# Antibody Fv design against a lipocalin-like domain-containing protein

Target, a lipocalin-like domain-containing protein: MKKTALLVLILLIQFSYSQETKISKAELLKAFNETIVQKEKGIINTNSNPWFTDNTNENYFKKDTITLKNAKSYKRDYCKIINWNFYKKDAFCIGNADYCNEPPSQKVTTENDWIKLNVEKEENYLIIELFNQNKLIDKFKILSLEKKESEYEKGKMDYILKLKRLTE

Starting Fv, numbered sequentially along its heavy (H:) and light (L:) chains: VH: QVQLVQSGAEVKKPGASVKVSCKASGYDFLDFKIHWVRQAPGQRLEWMGWIDIGFVVEKYSQKFQGRVTITRDTSASTAYMELSSLRSEDTAVYYCAGFVTDTTVSDALDYWGQGTLVTVSS VL: DIQMTQSPSTLSASVGDRVTITCRASQSIYGELAWYQQKPGKAPKLLIYDATSLQSGVPSRFSGSGSGTEFTLTISSLQPDDFATYYCQQHASRPYTFGQGTKVEIK

Every structure and binding effect described here is predicted by computation, not measured.

## L:p.Ala92Trp

This change puts a bulky indole in place of a methyl group in CDR-L3. The starting design has no reliable pose on the target, so L:Ala92 has no contacts to assign.

The variant is inferior by the score, and the starting design remains the baseline. Its placement is also uncertain, leaving no structural explanation.

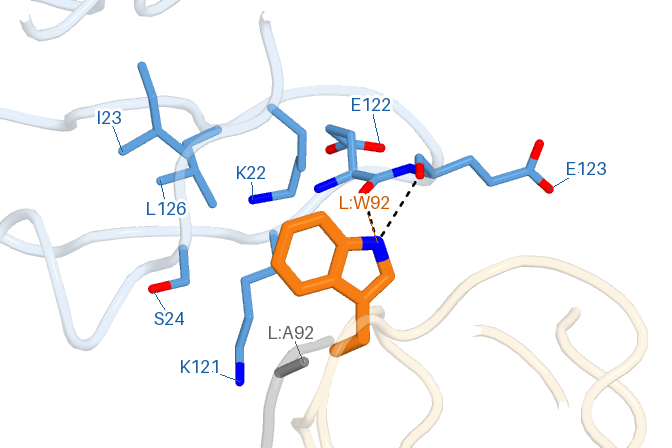
L:p.Ala92Trp, with the old side chain in gray, the new one in orange, and target residues including Ser24, Lys121 and Glu123 in blue. The close-ups each come from a single predicted structure, whose polar contacts are dashed; some don't hold up in repeat predictions, and the text doesn't count them.

## L:p.Tyr30Asp

A short acid replaces an aromatic residue in CDR-L1. The partners of L:Tyr30, if any, are likewise unknown.

Predicted affinity rises sharply, and this variant becomes the baseline. The Fv now has a defined pose, in which L:Asp30 rests against target Ser24 and Lys121 and forms a salt bridge with the lysine. That charge pair probably helps anchor the light chain.

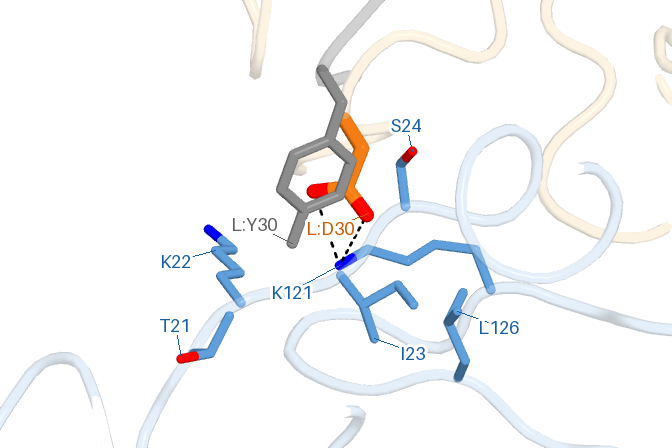
L:p.Tyr30Asp beside target Lys22, Ile23, Ser24 and Lys121.

## L:p.Glu32Asp and L:p.Ala92Asp

Aspartate enters both CDR-L1 and CDR-L3. In the baseline, L:Glu32 lies against target Lys25 and hydrogen-bonds to the backbone of target Ala26, while L:Ala92 touches target Lys121 and shares a backbone hydrogen bond with it.

The pair is predicted to diminish binding and is dropped. L:Asp92 gains a salt bridge to target Lys121 but loses the backbone bond, and the shorter L:Asp32 only grazes target Lys25. The lost hydrogen bonds may outweigh the new charge pair, although heavy-chain contacts also shift and neither change is isolated here.

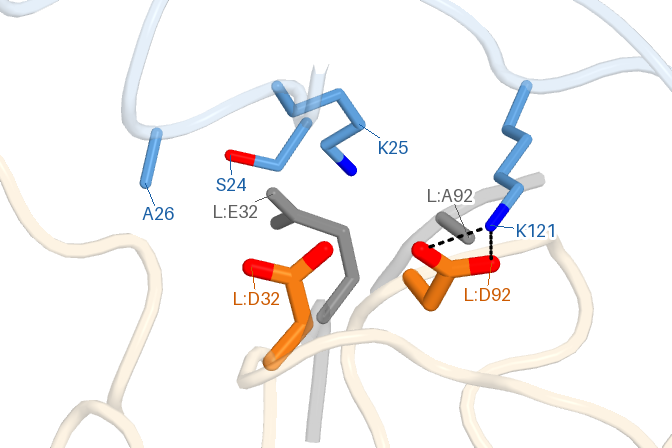
L:p.Glu32Asp and L:p.Ala92Asp with target Ser24, Lys25, Ala26 and Lys121.

## L:p.Ser93Pro

Proline replaces a CDR-L3 serine that hydrogen-bonds to the backbone of target Lys121.

By the model, this variant is far less likely to bind, so the serine stays. No dependable pose remains. Proline lacks the hydroxyl and restricts the backbone, either of which could spoil the loop's fit against the target strand.

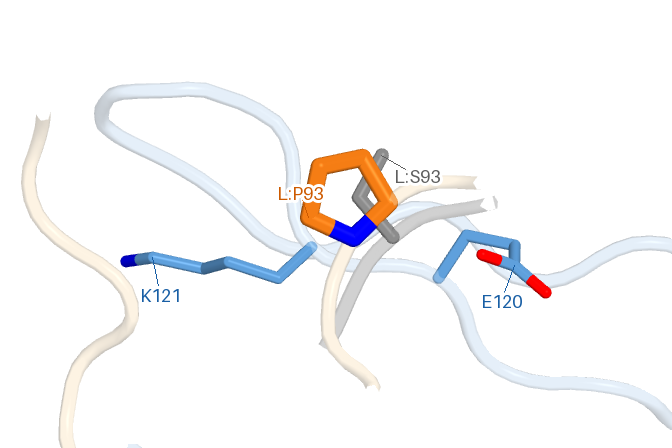
L:p.Ser93Pro, overlaid on the baseline pose, near target Glu120 and Lys121.

## H:p.Asp52Asn

This CDR-H2 change removes a charge while preserving size. H:Asp52 contacts target Lys116 and forms a salt bridge with it, but also sits near the like-charged target Asp90.

Predicted affinity falls steeply, and the baseline stands. The model can no longer place the Fv with confidence. Such an effect from a similarly shaped amide suggests that attraction to the lysine matters more than repulsion from the nearby acid.

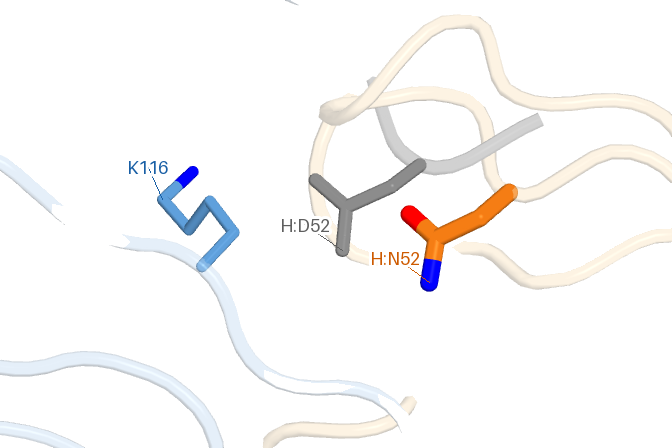
H:p.Asp52Asn next to target Lys116.

## H:p.Glu58Gln and L:p.Ser28Tyr

A CDR-H2 acid becomes an amide, and a CDR-L1 serine becomes aromatic. Both original residues are peripheral: H:Glu58 brushes target Asn134, and L:Ser28 scarcely reaches target Lys121 and Glu123.

The variant is markedly inferior by the score and is set aside. It has no well-defined pose, a loss that such faint original contacts do not explain. Either change, or both, could be responsible.

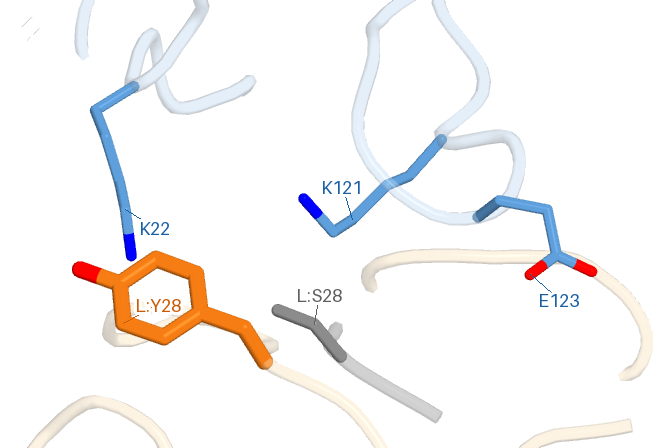
L:p.Ser28Tyr with target Lys22, Lys121 and Glu123.

## H:p.Gly54Glu

Glutamate replaces a CDR-H2 glycine that makes no consistent contact with the target.

The change is predicted to boost binding greatly and joins L:Asp30 in the baseline. H:Glu54 forms salt bridges with target Lys41 and Lys88, and lies against target Tyr87 with a hydrogen bond to it. A long acid appears to reach a basic patch that glycine leaves unused.

Elsewhere, the H:Leu30 backbone bonds to target Lys88, H:Val57 meets target Lys116 and H:Asp102 pairs with target Lys39, while H:Thr101 loses its backbone hydrogen bond to target Lys89.

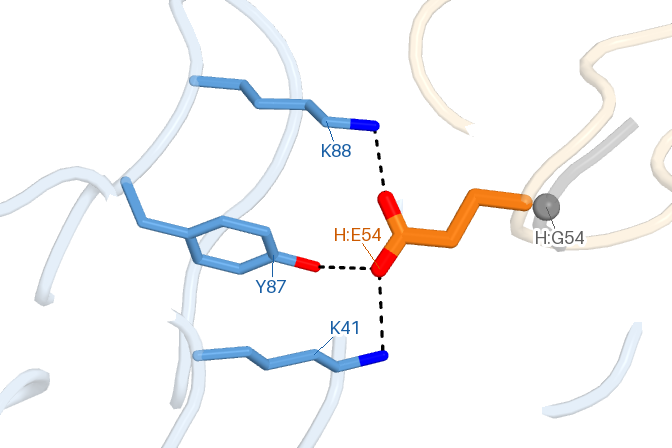
H:p.Gly54Glu among target Lys41, Tyr87 and Lys88.

## H:p.Val105Ile

This change adds one carbon to a CDR-H3 valine that rests on Asn33 in a target helix.

Predicted affinity is essentially unchanged, and the baseline keeps valine. H:Ile105 touches target Leu29 as well as Asn33, and the H:Thr101 backbone bond to target Lys89 returns. These additions seem to contribute little.

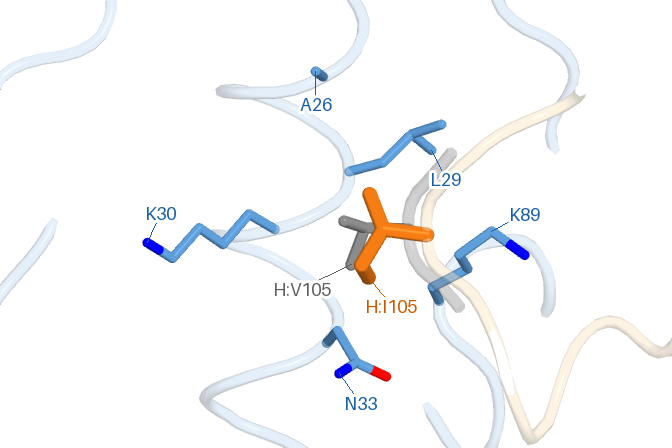
H:p.Val105Ile alongside target Leu29, Lys30, Asn33 and Lys89.

## H:p.Asp31Tyr and H:p.Phe55Glu

CDR-H1 trades an acid for a ring, and CDR-H2 does the reverse. H:Asp31 forms a salt bridge with target Lys88, while H:Phe55 nestles against target Ala91, Trp114, Ile115 and Lys116.

The model rates this variant less likely to bind, and neither change is kept. H:Tyr31 touches target Lys88 without the charge pair. H:Glu55 leaves target Trp114 and Ile115 and takes over the salt bridge to target Lys41 and the hydrogen bond to target Tyr87 from H:Glu54. The new acid thus seems to compete with its neighbor, though the cost cannot be assigned to one change.

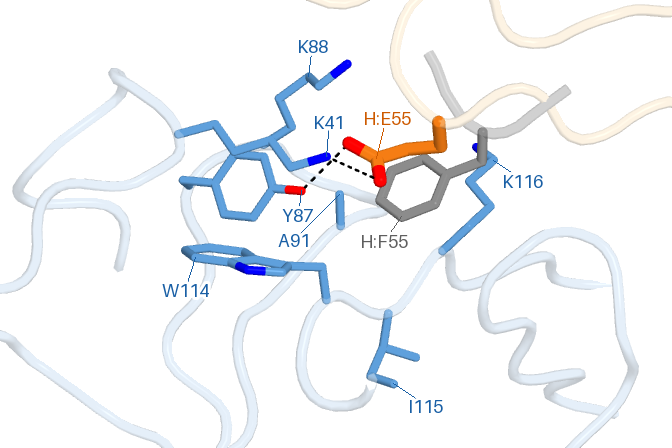
H:p.Phe55Glu with target Lys41, Tyr87, Ala91, Trp114, Ile115 and Lys116.

## H:p.Phe55Lys and L:p.Asp30Lys

Lysine replaces both H:Phe55, which covers target Ala91 and Trp114 through Lys116, and L:Asp30, the salt-bridge partner of target Lys121.

Together they are predicted to diminish binding severely, so the baseline holds. The variant has no trustworthy pose. Both new positive charges would face target lysines, making repulsion plausible alongside the lost aromatic packing, but their separate effects are unknown.

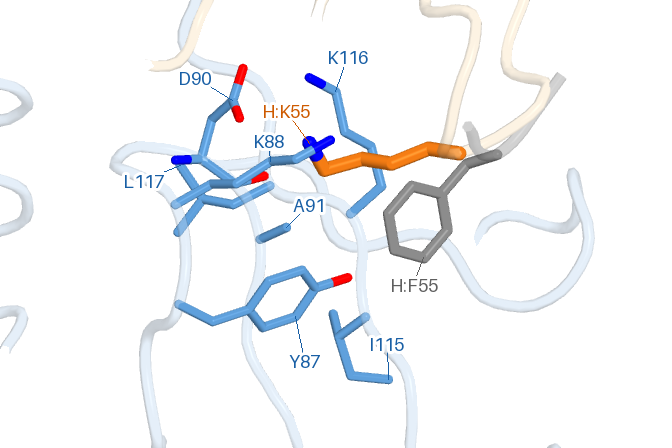
H:p.Phe55Lys, overlaid on the baseline pose, near target Lys88, Ala91, Ile115 and Lys116.

## H:p.Glu54Tyr

Tyrosine replaces the glutamate that bridges target Lys41 and Lys88 and hydrogen-bonds to target Tyr87.

By the score, the result is far inferior, and glutamate stays. H:Tyr54 touches and hydrogen-bonds to target Lys41, but both salt bridges are gone. The links from H:Leu30 to target Lys88 and from H:Asp102 to target Lys39 also disappear. Taken with the glycine comparison, this suggests that the site rewards negative charge more than bulk.

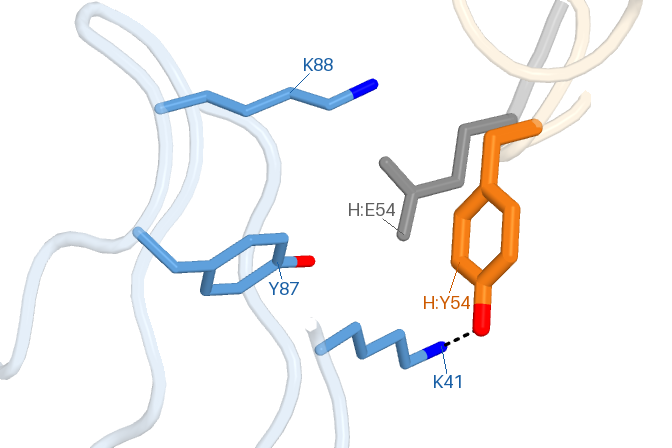
H:p.Glu54Tyr among target Lys41, Tyr87 and Lys88.

## H:p.Asp52Phe and H:p.Val57Phe

Two phenylalanines enter CDR-H2. They replace H:Asp52, which pairs with target Lys116, and H:Val57, which sits against that lysine and target Phe131.

Predicted affinity falls a long way, and the variant is discarded. Its position on the target is unresolved. Losing the charge at H:Asp52 would fit the earlier asparagine result, but crowding by either ring could also contribute.

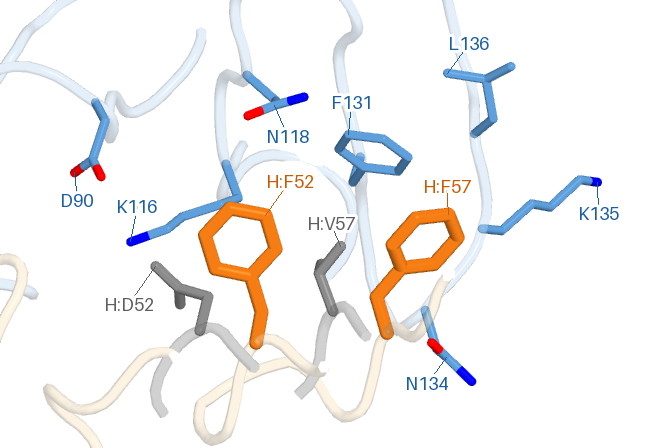
H:p.Asp52Phe and H:p.Val57Phe with target Asp90, Lys116, Asn118 and Phe131.

## L:p.Arg94Lys and L:p.Tyr96Asn

Both changes shrink CDR-L3 side chains. L:Arg94 forms salt bridges with target Glu120 and Glu129, plus a backbone hydrogen bond to the former. L:Tyr96 also touches and hydrogen-bonds to target Glu120.

This variant is superior by the score and becomes the baseline. L:Lys94 keeps the salt bridge and backbone bond to target Glu120, despite lying near target Lys25, while L:Asn96 has no persistent target contact.

H:Lys59 now pairs with target Glu129, H:Lys33 pairs with target Asp90, and H:Thr101 touches target Lys89. Contacts are lost between H:Trp50 and target Asn118, H:Lys59 and target Phe131, and L:Ser93 and target Lys121. The smaller residues may allow better charge pairing across the interface, but neither can be credited alone.

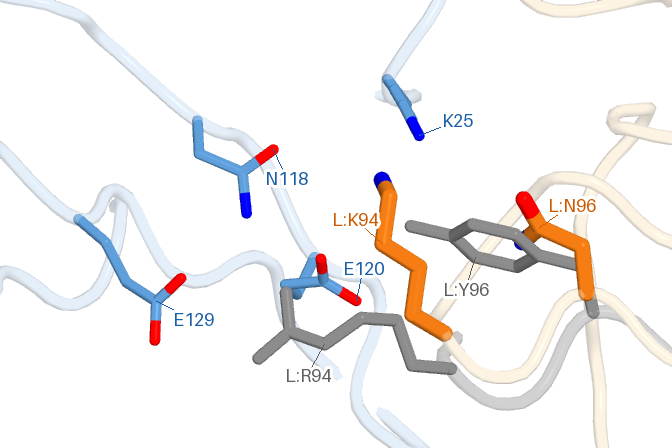
L:p.Arg94Lys and L:p.Tyr96Asn with target Lys25, Asn118, Glu120 and Glu129.

## L:p.Glu32Asp

This shortening now comes alone. L:Glu32 still lies against target Lys25 and hydrogen-bonds to the backbone of target Ala26.

By the model, the variant is about as likely to bind as the baseline, which is retained. L:Asp32 only skims those two residues, and H:Trp50 gains contact with target Lys116. The hydrogen bond seems dispensable here. That casts suspicion on L:p.Ala92Asp in the earlier pair, although the baseline has changed since then.

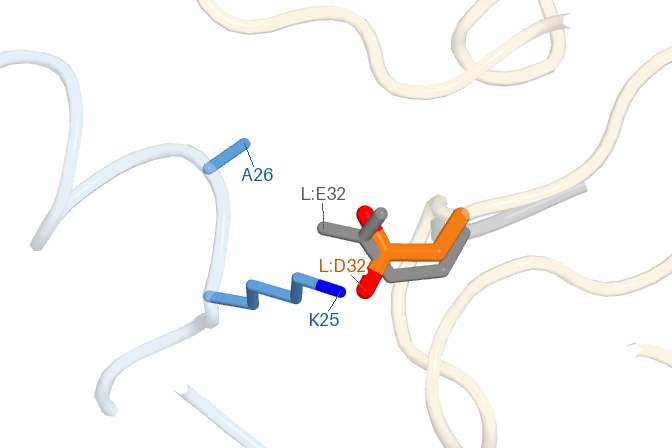
L:p.Glu32Asp beside target Lys25 and Ala26.

## The final design and what the predictions favor

The best design carries H:p.Gly54Glu, L:p.Tyr30Asp, L:p.Arg94Lys and L:p.Tyr96Asn. It is far superior to the start by the score, and its interface is confidently modelled.

Final Fv: VH: QVQLVQSGAEVKKPGASVKVSCKASGYDFLDFKIHWVRQAPGQRLEWMGWIDIEFVVEKYSQKFQGRVTITRDTSASTAYMELSSLRSEDTAVYYCAGFVTDTTVSDALDYWGQGTLVTVSS VL: DIQMTQSPSTLSASVGDRVTITCRASQSIDGELAWYQQKPGKAPKLLIYDATSLQSGVPSRFSGSGSGTEFTLTISSLQPDDFATYYCQQHASKPNTFGQGTKVEIK

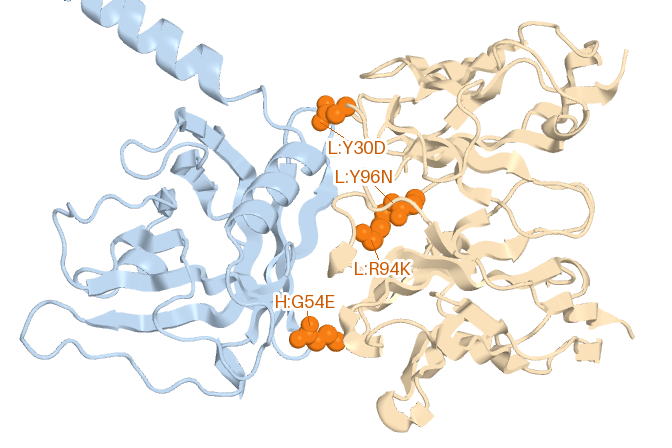
The whole final complex, with the target in pale blue, the binder in pale orange and side chains that differ from the start as orange spheres.

Above all, the predictions favor acids that reach particular target lysines: L:Asp30 for Lys121, H:Glu54 for Lys41 and Lys88, and H:Asp52 for Lys116. Evidence from paired changes also supports keeping the acid H:Asp31, the aromatic H:Phe55 and the compact H:Val57. In CDR-L3, the favored arrangement has small L:Ala92 and L:Ser93, with basic L:Lys94 facing target Glu120 and accompanied by L:Asn96.

The predictions disfavor neutralizing the key acids, pointing lysines at target lysines, and placing proline at L:Ser93 or tryptophan at L:Ala92. Extra acids appear unhelpful where they displace existing contacts, and slightly more bulk at H:Val105 brings no clear predicted gain. What the model favors for this target is well-placed negative charge that preserves the surrounding packing and backbone hydrogen bonds.